User: The target is PEP synthetase regulatory protein from Enterobacteriaceae.

Target sequence: MILLGVSRCGKTPTSLYLAMQFGIRAANYPFIADDMDNLTLPTSLKPLQHKLFGLTIDPERLAAIREERRENSRYASLRQCRMEVAEVEALYRKNQIPCLNSTNYSVEEIATKILDIMGLNRRMY

Starting nanobody, numbered sequentially: QLQLVESGGGLVQAGGSMRLSCAASRNIDTFGMGWHRQAPGKQRELVAKIVGVNIIYADSVKGRFTISRDNTKNTVYLQMNSLKVEDTAVYYCAAIEWGTGREYWGQGTQVTVSS

This is the structural model for those sequences.
């Protein structure tokens, strides 16, 4: 499984939880800021489309998380977050990538929802 | 809100075929769609599911059942062939909304397979 999403949307803690609790290998695919202007599915991921799962997040929540590490204007930060979220969500729709908004879910809830959506069996060892 | 209405169930002889339909009250492009069934005295089980480009079948129905959808009609189908008495159950249409993770269920349709 490959997790997609913007920086700080919860990819890393979710992939760790899936691996530790369910034995599911989840790789993260990082989208970099320079790619956001016209985000398209990378050619390397097209043969793996059946393994893709998207995370998204409310732009205001994302801005708040990112602002904890910045000194500068909230408006510029929020504007960037809105653009990034809009681009990844458009990518998910265009490519029929199943997704979940992480804003109001714990890492355990996100992982459980991913398994339900993807139709994966829980295997605890 | 999403409403799901199943139809097409009924009585069929073993070896026969039946097609179930699930009409959705709105566009289903951003939903994972599937069929579950519950036989008397048993737990509800997954029959088939469409998730994006993936299709998943329970082992007990592989090769006999086919799930498909027509997004222009907001409808999901289950074509059931080579029916067995063991396929007798209430069949439920289910949807999971992408983004929110909310689940929606239809009321179910009875399928009875007689020997």
């Amino acid at each position: 499984m490959i997790l997609l999403g913007v920086s700080r949307c919860g990819k890393t803690p979710t992939s760790l939880y899936l691996a530790m609790q369910f034995g599911i290998r989840a790789a993260n695919y990082p989208f970099i800021a320079d790619d956001m202007d016209n985000l398209t599915l990378p050619t390397s991921l097209k043969p793996l489309q059946h393994k893709l799962f998207g995370l998204t997040i409310d732009p205001e929540r994302l801005a708040a998380i990112r602002e904890e590490r910045r000194e500068n204007s909230r408006y510029a930060s929020l504007r960037q977050c809105r653009m990034e979220v809009a681009e990844v969500e458009a990518l998910y729709r265009k490519n029929q990538i199943p997704c979940l908004n992480s804003t109001n879910y714990s890492v355990e809830e996100i992982a459980t929802k991913i398994l339900d959506i993807m139709g994966l069996n829980r295997r605890m060892y | 809100q999403l409403q799901l209405v199943e139809s097409g169930g009924g009585l069929v002889q073993a070896g026969g075929s039946m097609r179930l339909s699930c009409a959705a009250s709105r566009n289903i492009d951003t939903f994972g769609m599937g069929w579950h069934r519950q036989a008397p005295g048993k737990q509800r089980e997954l029959v088939a599911k469409i998730v994006g480009v993936n299709i998943i079948y329970a082992d007990s129905v592989k090769g006999r059942f086919t799930i498909s959808r027509d997004n222009t009609k907001n409808t999901v189908y289950l074509q059931m062939n080579s029916l067995k008495v063991e396929d007798t159950a209430v069949y439920y249409c289910a949807a999971i909304e992408w983004g929110t993770g909310r689940e929606y269920w239809g009321q179910g349709t009875q399928v009875t397979v007689s020997s």

All structures and binding outcomes here are computed, with nothing measured.

What does V53M do in the binder's CDR2, where valine rests against target Q49 and H50?

Model: It is predicted to weaken binding, so valine stays. The variant has no reliable pose, leaving no contacts to explain the loss.

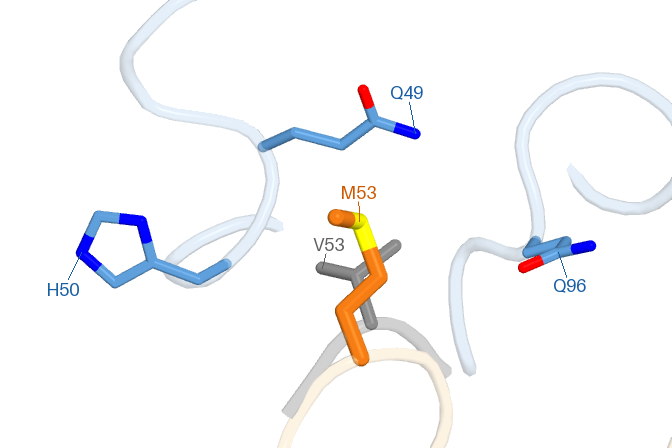
V53M beside target Q49, H50 and Q96, with the old side chain gray, the new one orange and target residues blue. Dashes in these pictures mark polar contacts in a single prediction; the description keeps to bonds found in a majority of the models.

User: G101 in CDR3 grazes target L100 and K113. What about G101M?

Model: That variant comes out far behind in the prediction and cannot be placed with confidence. Perhaps there is no room for a side chain, or the loop needs glycine's backbone flexibility.

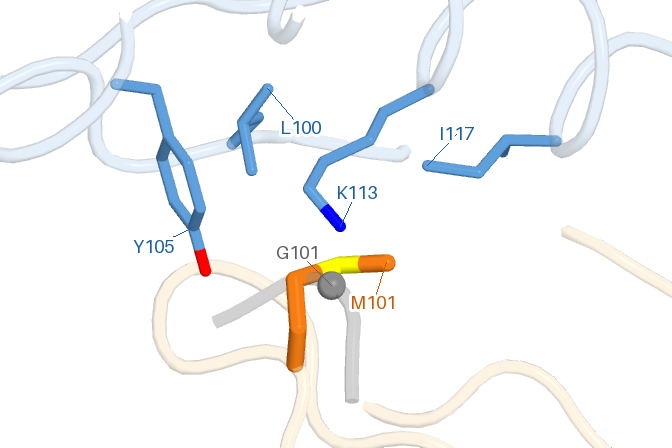
G101M with target L100, Y105, K113 and I117.

User: Its neighbor T100 makes a backbone hydrogen bond to target Y105. How does T100W fare?

Model: It is expected to be a much weaker binder. No dependable pose emerges, possibly because the bulky indole keeps CDR3 from lying against the target.

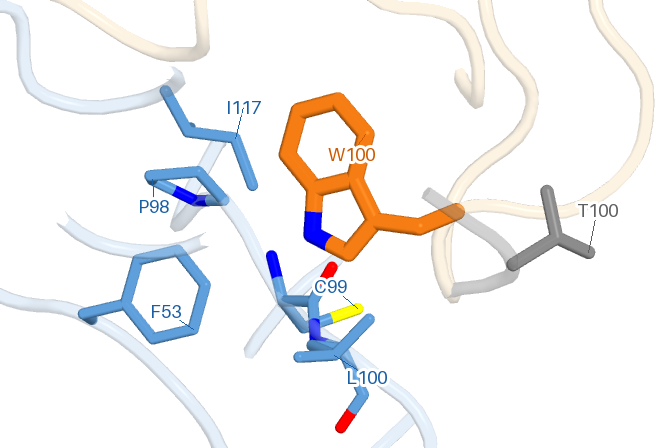
T100W with target F53, P98, C99, L100 and I117.

User: N54 in CDR2 leans on target H50 and hydrogen-bonds to its backbone. What happens with N54D?

Model: The substitution is predicted to diminish binding, and the pose is uncertain. Aspartate is similar in size but carries a negative charge and lacks asparagine's hydrogen-bond donor, and either difference could matter.

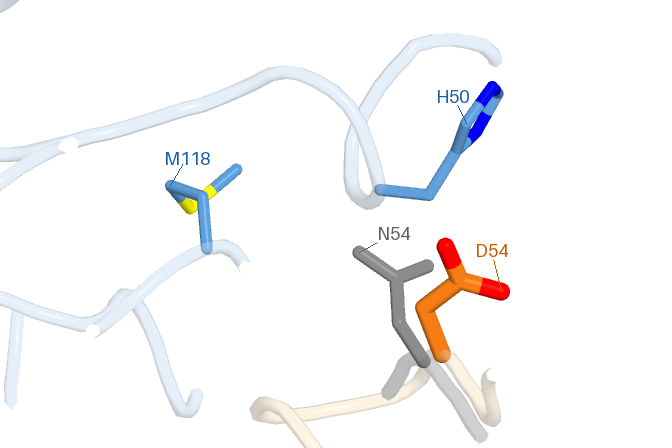
N54D near target H50 and M118.

User: And G52S, where the binder's glycine only brushes target Q96?

Model: Predicted binding is essentially unchanged, so the starting sequence remains the best design so far. Serine hydrogen-bonds to the Q96 backbone, and binder I96 gains contact with target D116. The new bond may only repay the cost of taking these polar groups out of water.

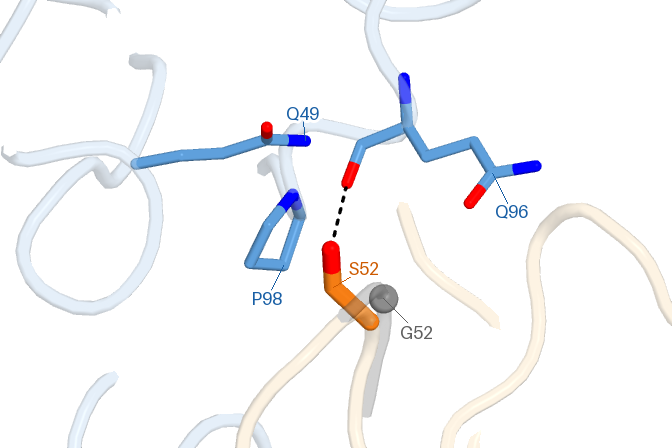
G52S alongside target Q49, Q96 and P98.

User: Suppose G52A and N54Y come together, changing the residues beside target Q96 and H50?

Model: The pair makes a far poorer predicted binder, with no trustworthy pose. Added bulk may crowd the CDR2 turn, but neither substitution can be blamed individually.

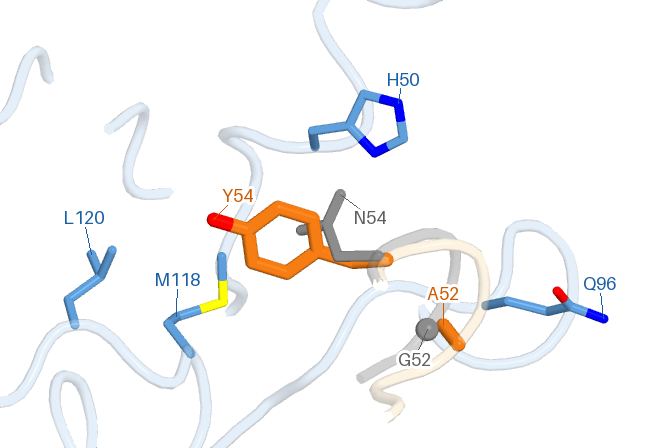
G52A and N54Y with target H50, Q96, M118 and L120.

User: What about N54R with I56V? Binder N54 contacts target H50, while I56 lies against target G119.

Model: This variant comes out ahead in the prediction and becomes the best design so far. R54 lies along target M118 and hydrogen-bonds to its backbone, while V56 only skims M118 and G119. Arginine's reach and donor groups may suit the end of that target helix, where backbone carbonyls are often available, though the effects of the two substitutions cannot be separated.

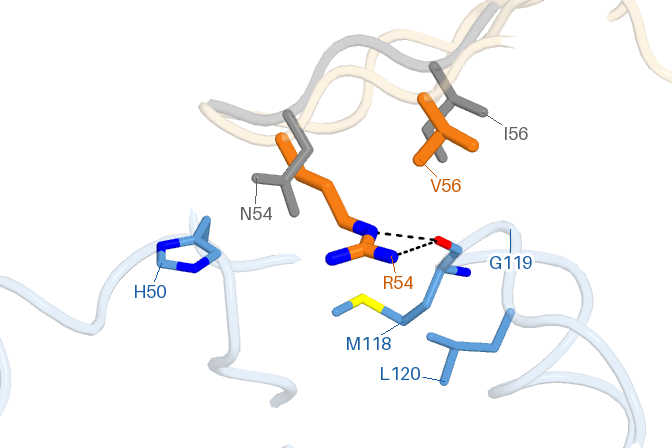
N54R and I56V with target H50, M118, G119 and L120.

User: With those carried forward, what does V51I do? The binder's valine sits against target P98 and I117.

Model: It is a poorer predicted binder and is set aside. Isoleucine keeps those contacts and also reaches target M118, so more contact need not mean a better fit. The extra bulk may hold neighboring binder residues away from the target.

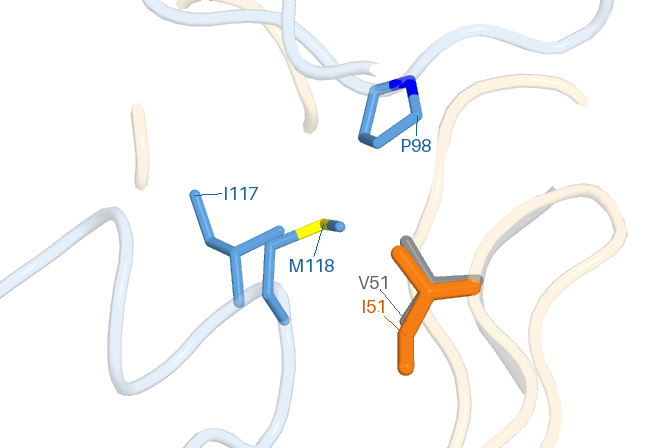
V51I facing target P98, I117 and M118.

User: G99 in CDR3 forms backbone-to-backbone hydrogen bonds with C99 and N101 on a target strand. What follows from G99Y?

Model: The prediction puts it about level with the best design so far, and glycine stays. Tyrosine preserves the backbone pairing, rests against target T56 and N101, and adds a hydrogen bond to N101. This suggests that the pairing matters more than the added side-chain contacts.

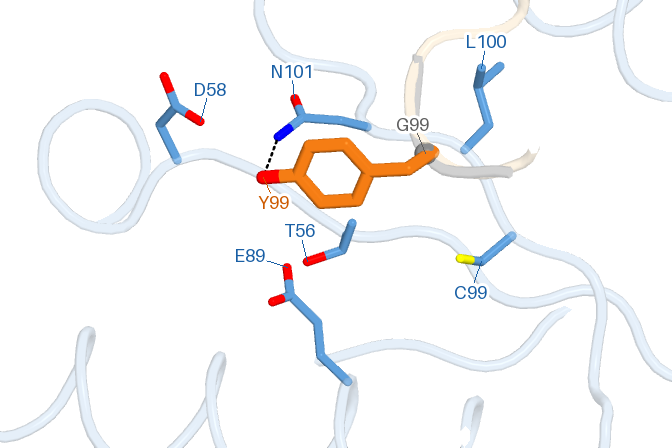
G99Y with target T56, D58, E89, C99, L100 and N101.

User: Back at binder V53, which touches target Q49 and H50, how does V53Q do?

Model: It comes out behind in the prediction. Glutamine contacts Q49 and hydrogen-bonds to it, but loses H50. Since methionine also falls short, a compact, branched side chain seems to fit this helical patch better than a long, flexible one.

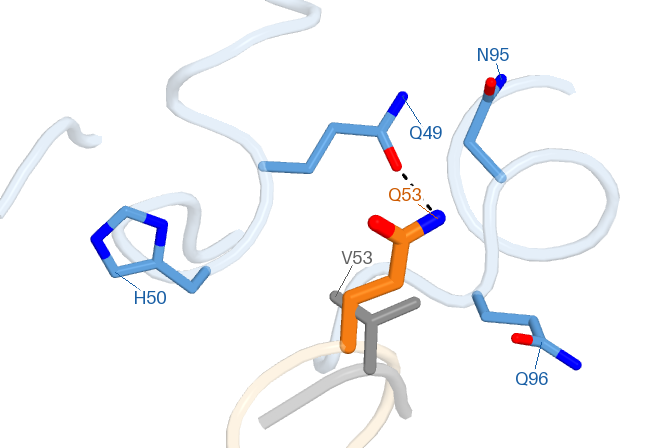
V53Q near target Q49, H50, N95 and Q96.

User: Binder V56 skims target M118 and G119, and I96 in CDR3 presses against target D116 and I117. What if V56F and I96E are combined?

Model: Together they are predicted to weaken binding sharply, and no reliable pose remains. Glutamate would bring a negative charge near D116 and remove a hydrophobic partner for I117, but the larger phenylalanine could also contribute.

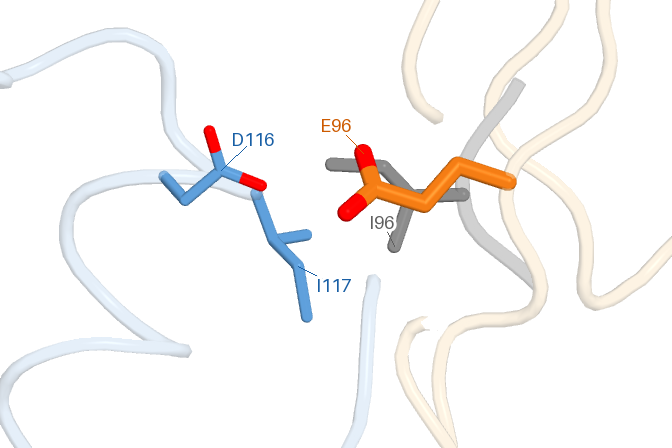
I96E, from the paired substitution, with target D116 and I117.

User: How about V51A, trimming the CDR2 side chain that meets target P98 and I117?

Model: It is predicted to boost binding and joins R54 and V56 in the best design so far. Alanine makes only light contact with P98 and I117. With isoleucine behind valine and alanine ahead, the likely explanation is that a small residue lets the surrounding interface settle more comfortably.

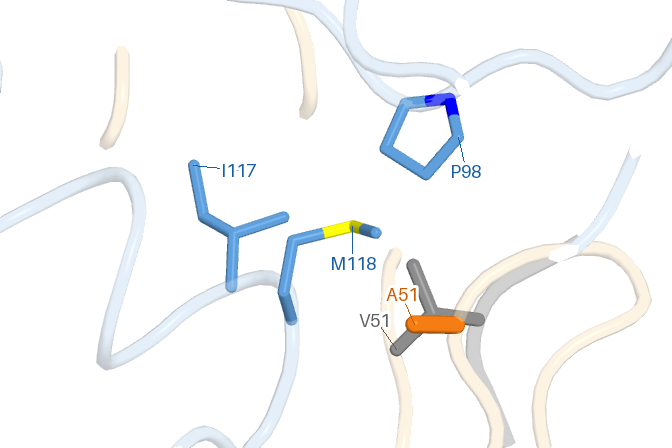
V51A facing target P98, I117 and M118.

User: What does I96K do to the binder's contact with target D116 and I117?

Model: The variant is expected to be a far weaker binder. It adopts a different pose, with lysine hydrogen-bonding to the backbone of target D37. A positive charge might seem suited to D116, but this position appears to depend on nonpolar packing, which would also fit the glutamate-containing variant.

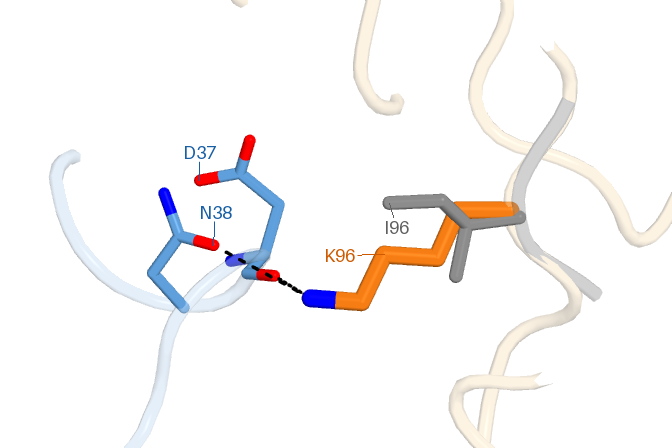
I96K near target D37 and N38, with the old binder superimposed on the new pose.

User: And G99D, at the binder position that pairs with the backbone of target C99 and N101?

Model: It is predicted to diminish binding greatly, leaving the pose unresolved. Tyrosine is tolerated here, so size alone is an unlikely cause. Burying a negative charge, perhaps near target E89, is more plausible.

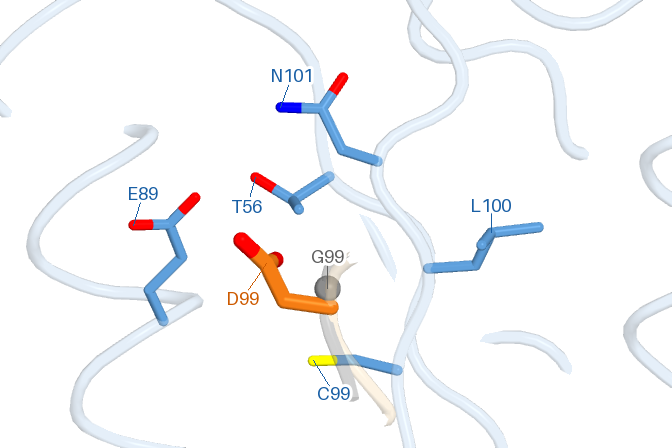
G99D superimposed on the earlier design's pose, with target T56, E89, C99, L100 and N101.

User: W98 in CDR3 lies across target Q96, I97 and P98. What is the effect of W98T?

Model: It gives a much poorer predicted binder. Threonine touches target C99 and hydrogen-bonds to its backbone, but no longer covers the loop from Q96 to P98. Aromatic rings pack well against proline, and a small polar residue probably cannot replace that broad surface.

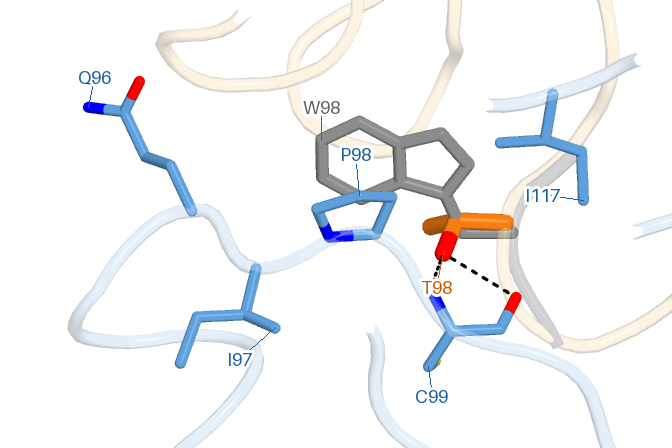
W98T with target Q96, I97, P98, C99 and I117.

User: What about G99M with T100D? The binder's backbone there bonds to target C99, N101 and Y105.

Model: The combination comes out behind in the prediction, so neither is kept. The backbone bonds survive, and methionine adds contacts with target T56, E89 and C99. These contacts do not explain the loss, which could come from either substitution.

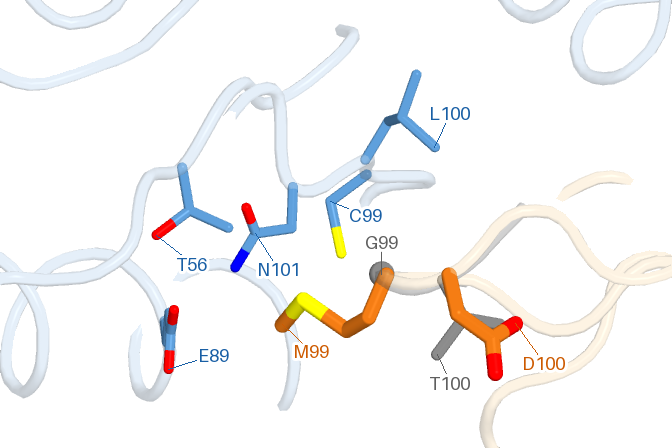
G99M and T100D with target T56, E89, C99, L100 and N101.

User: G32 in CDR1 has no consistent contact with the target. How does G32S fare?

Model: It is predicted to strengthen binding greatly and becomes the best design so far. Serine nestles against target I117 and hydrogen-bonds to its backbone. Its small side chain probably fills a gap while satisfying a polar group near the end of the helix.

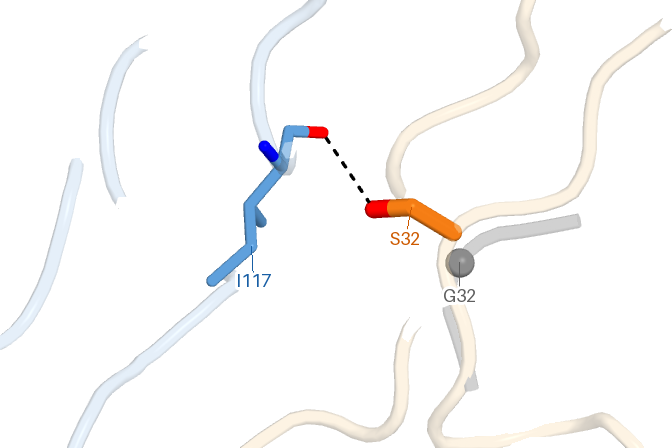
G32S beside target I117.

User: Which design is best overall?

Model: The one carrying G32S, V51A, N54R and I56V, which is expected to be a much stronger binder than the starting nanobody.

Its sequence: QLQLVESGGGLVQAGGSMRLSCAASRNIDTFSMGWHRQAPGKQRELVAKIAGVRIVYADSVKGRFTISRDNTKNTVYLQMNSLKVEDTAVYYCAAIEWGTGREYWGQGTQVTVSS

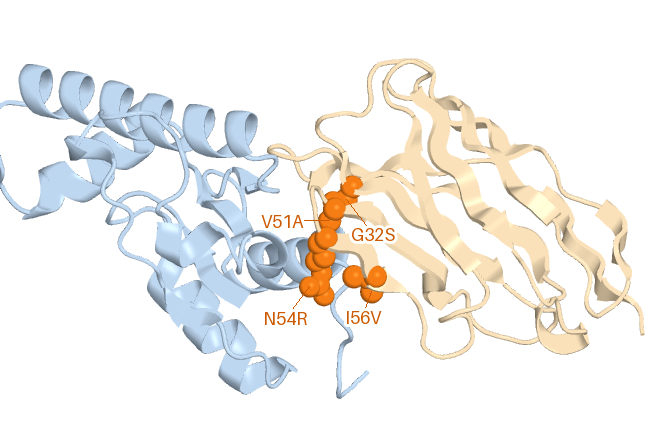
The whole final complex, with the target pale blue, the binder pale orange and side chains that differ from the start as orange spheres.

User: What does this target want from a binder?

Model: The predictions favor a CDR3 whose backbone, from G99 to G101, hydrogen-bonds to target C99, N101, Y105 and K113. Beside it, they favor a broad aromatic at binder position 98 over target Q96 to P98, and a hydrophobic residue at binder position 96 against target D116 and I117.

They also favor hydrogen-bond donors around the end of the target helix, where binder K49, S32 and R54 reach the backbones of D116, I117 and M118, respectively. The evidence is clearest for serine, since arginine arrives together with V56 and K49 is never varied. Elsewhere in CDR2, alanine suits position 51 and compact valine suits 53.

On the binder, the predictions argue against extra bulk at 51, long side chains at 53, charge at 96, aspartate at 54 or 99, threonine at 98, tryptophan at 100 and methionine at 101.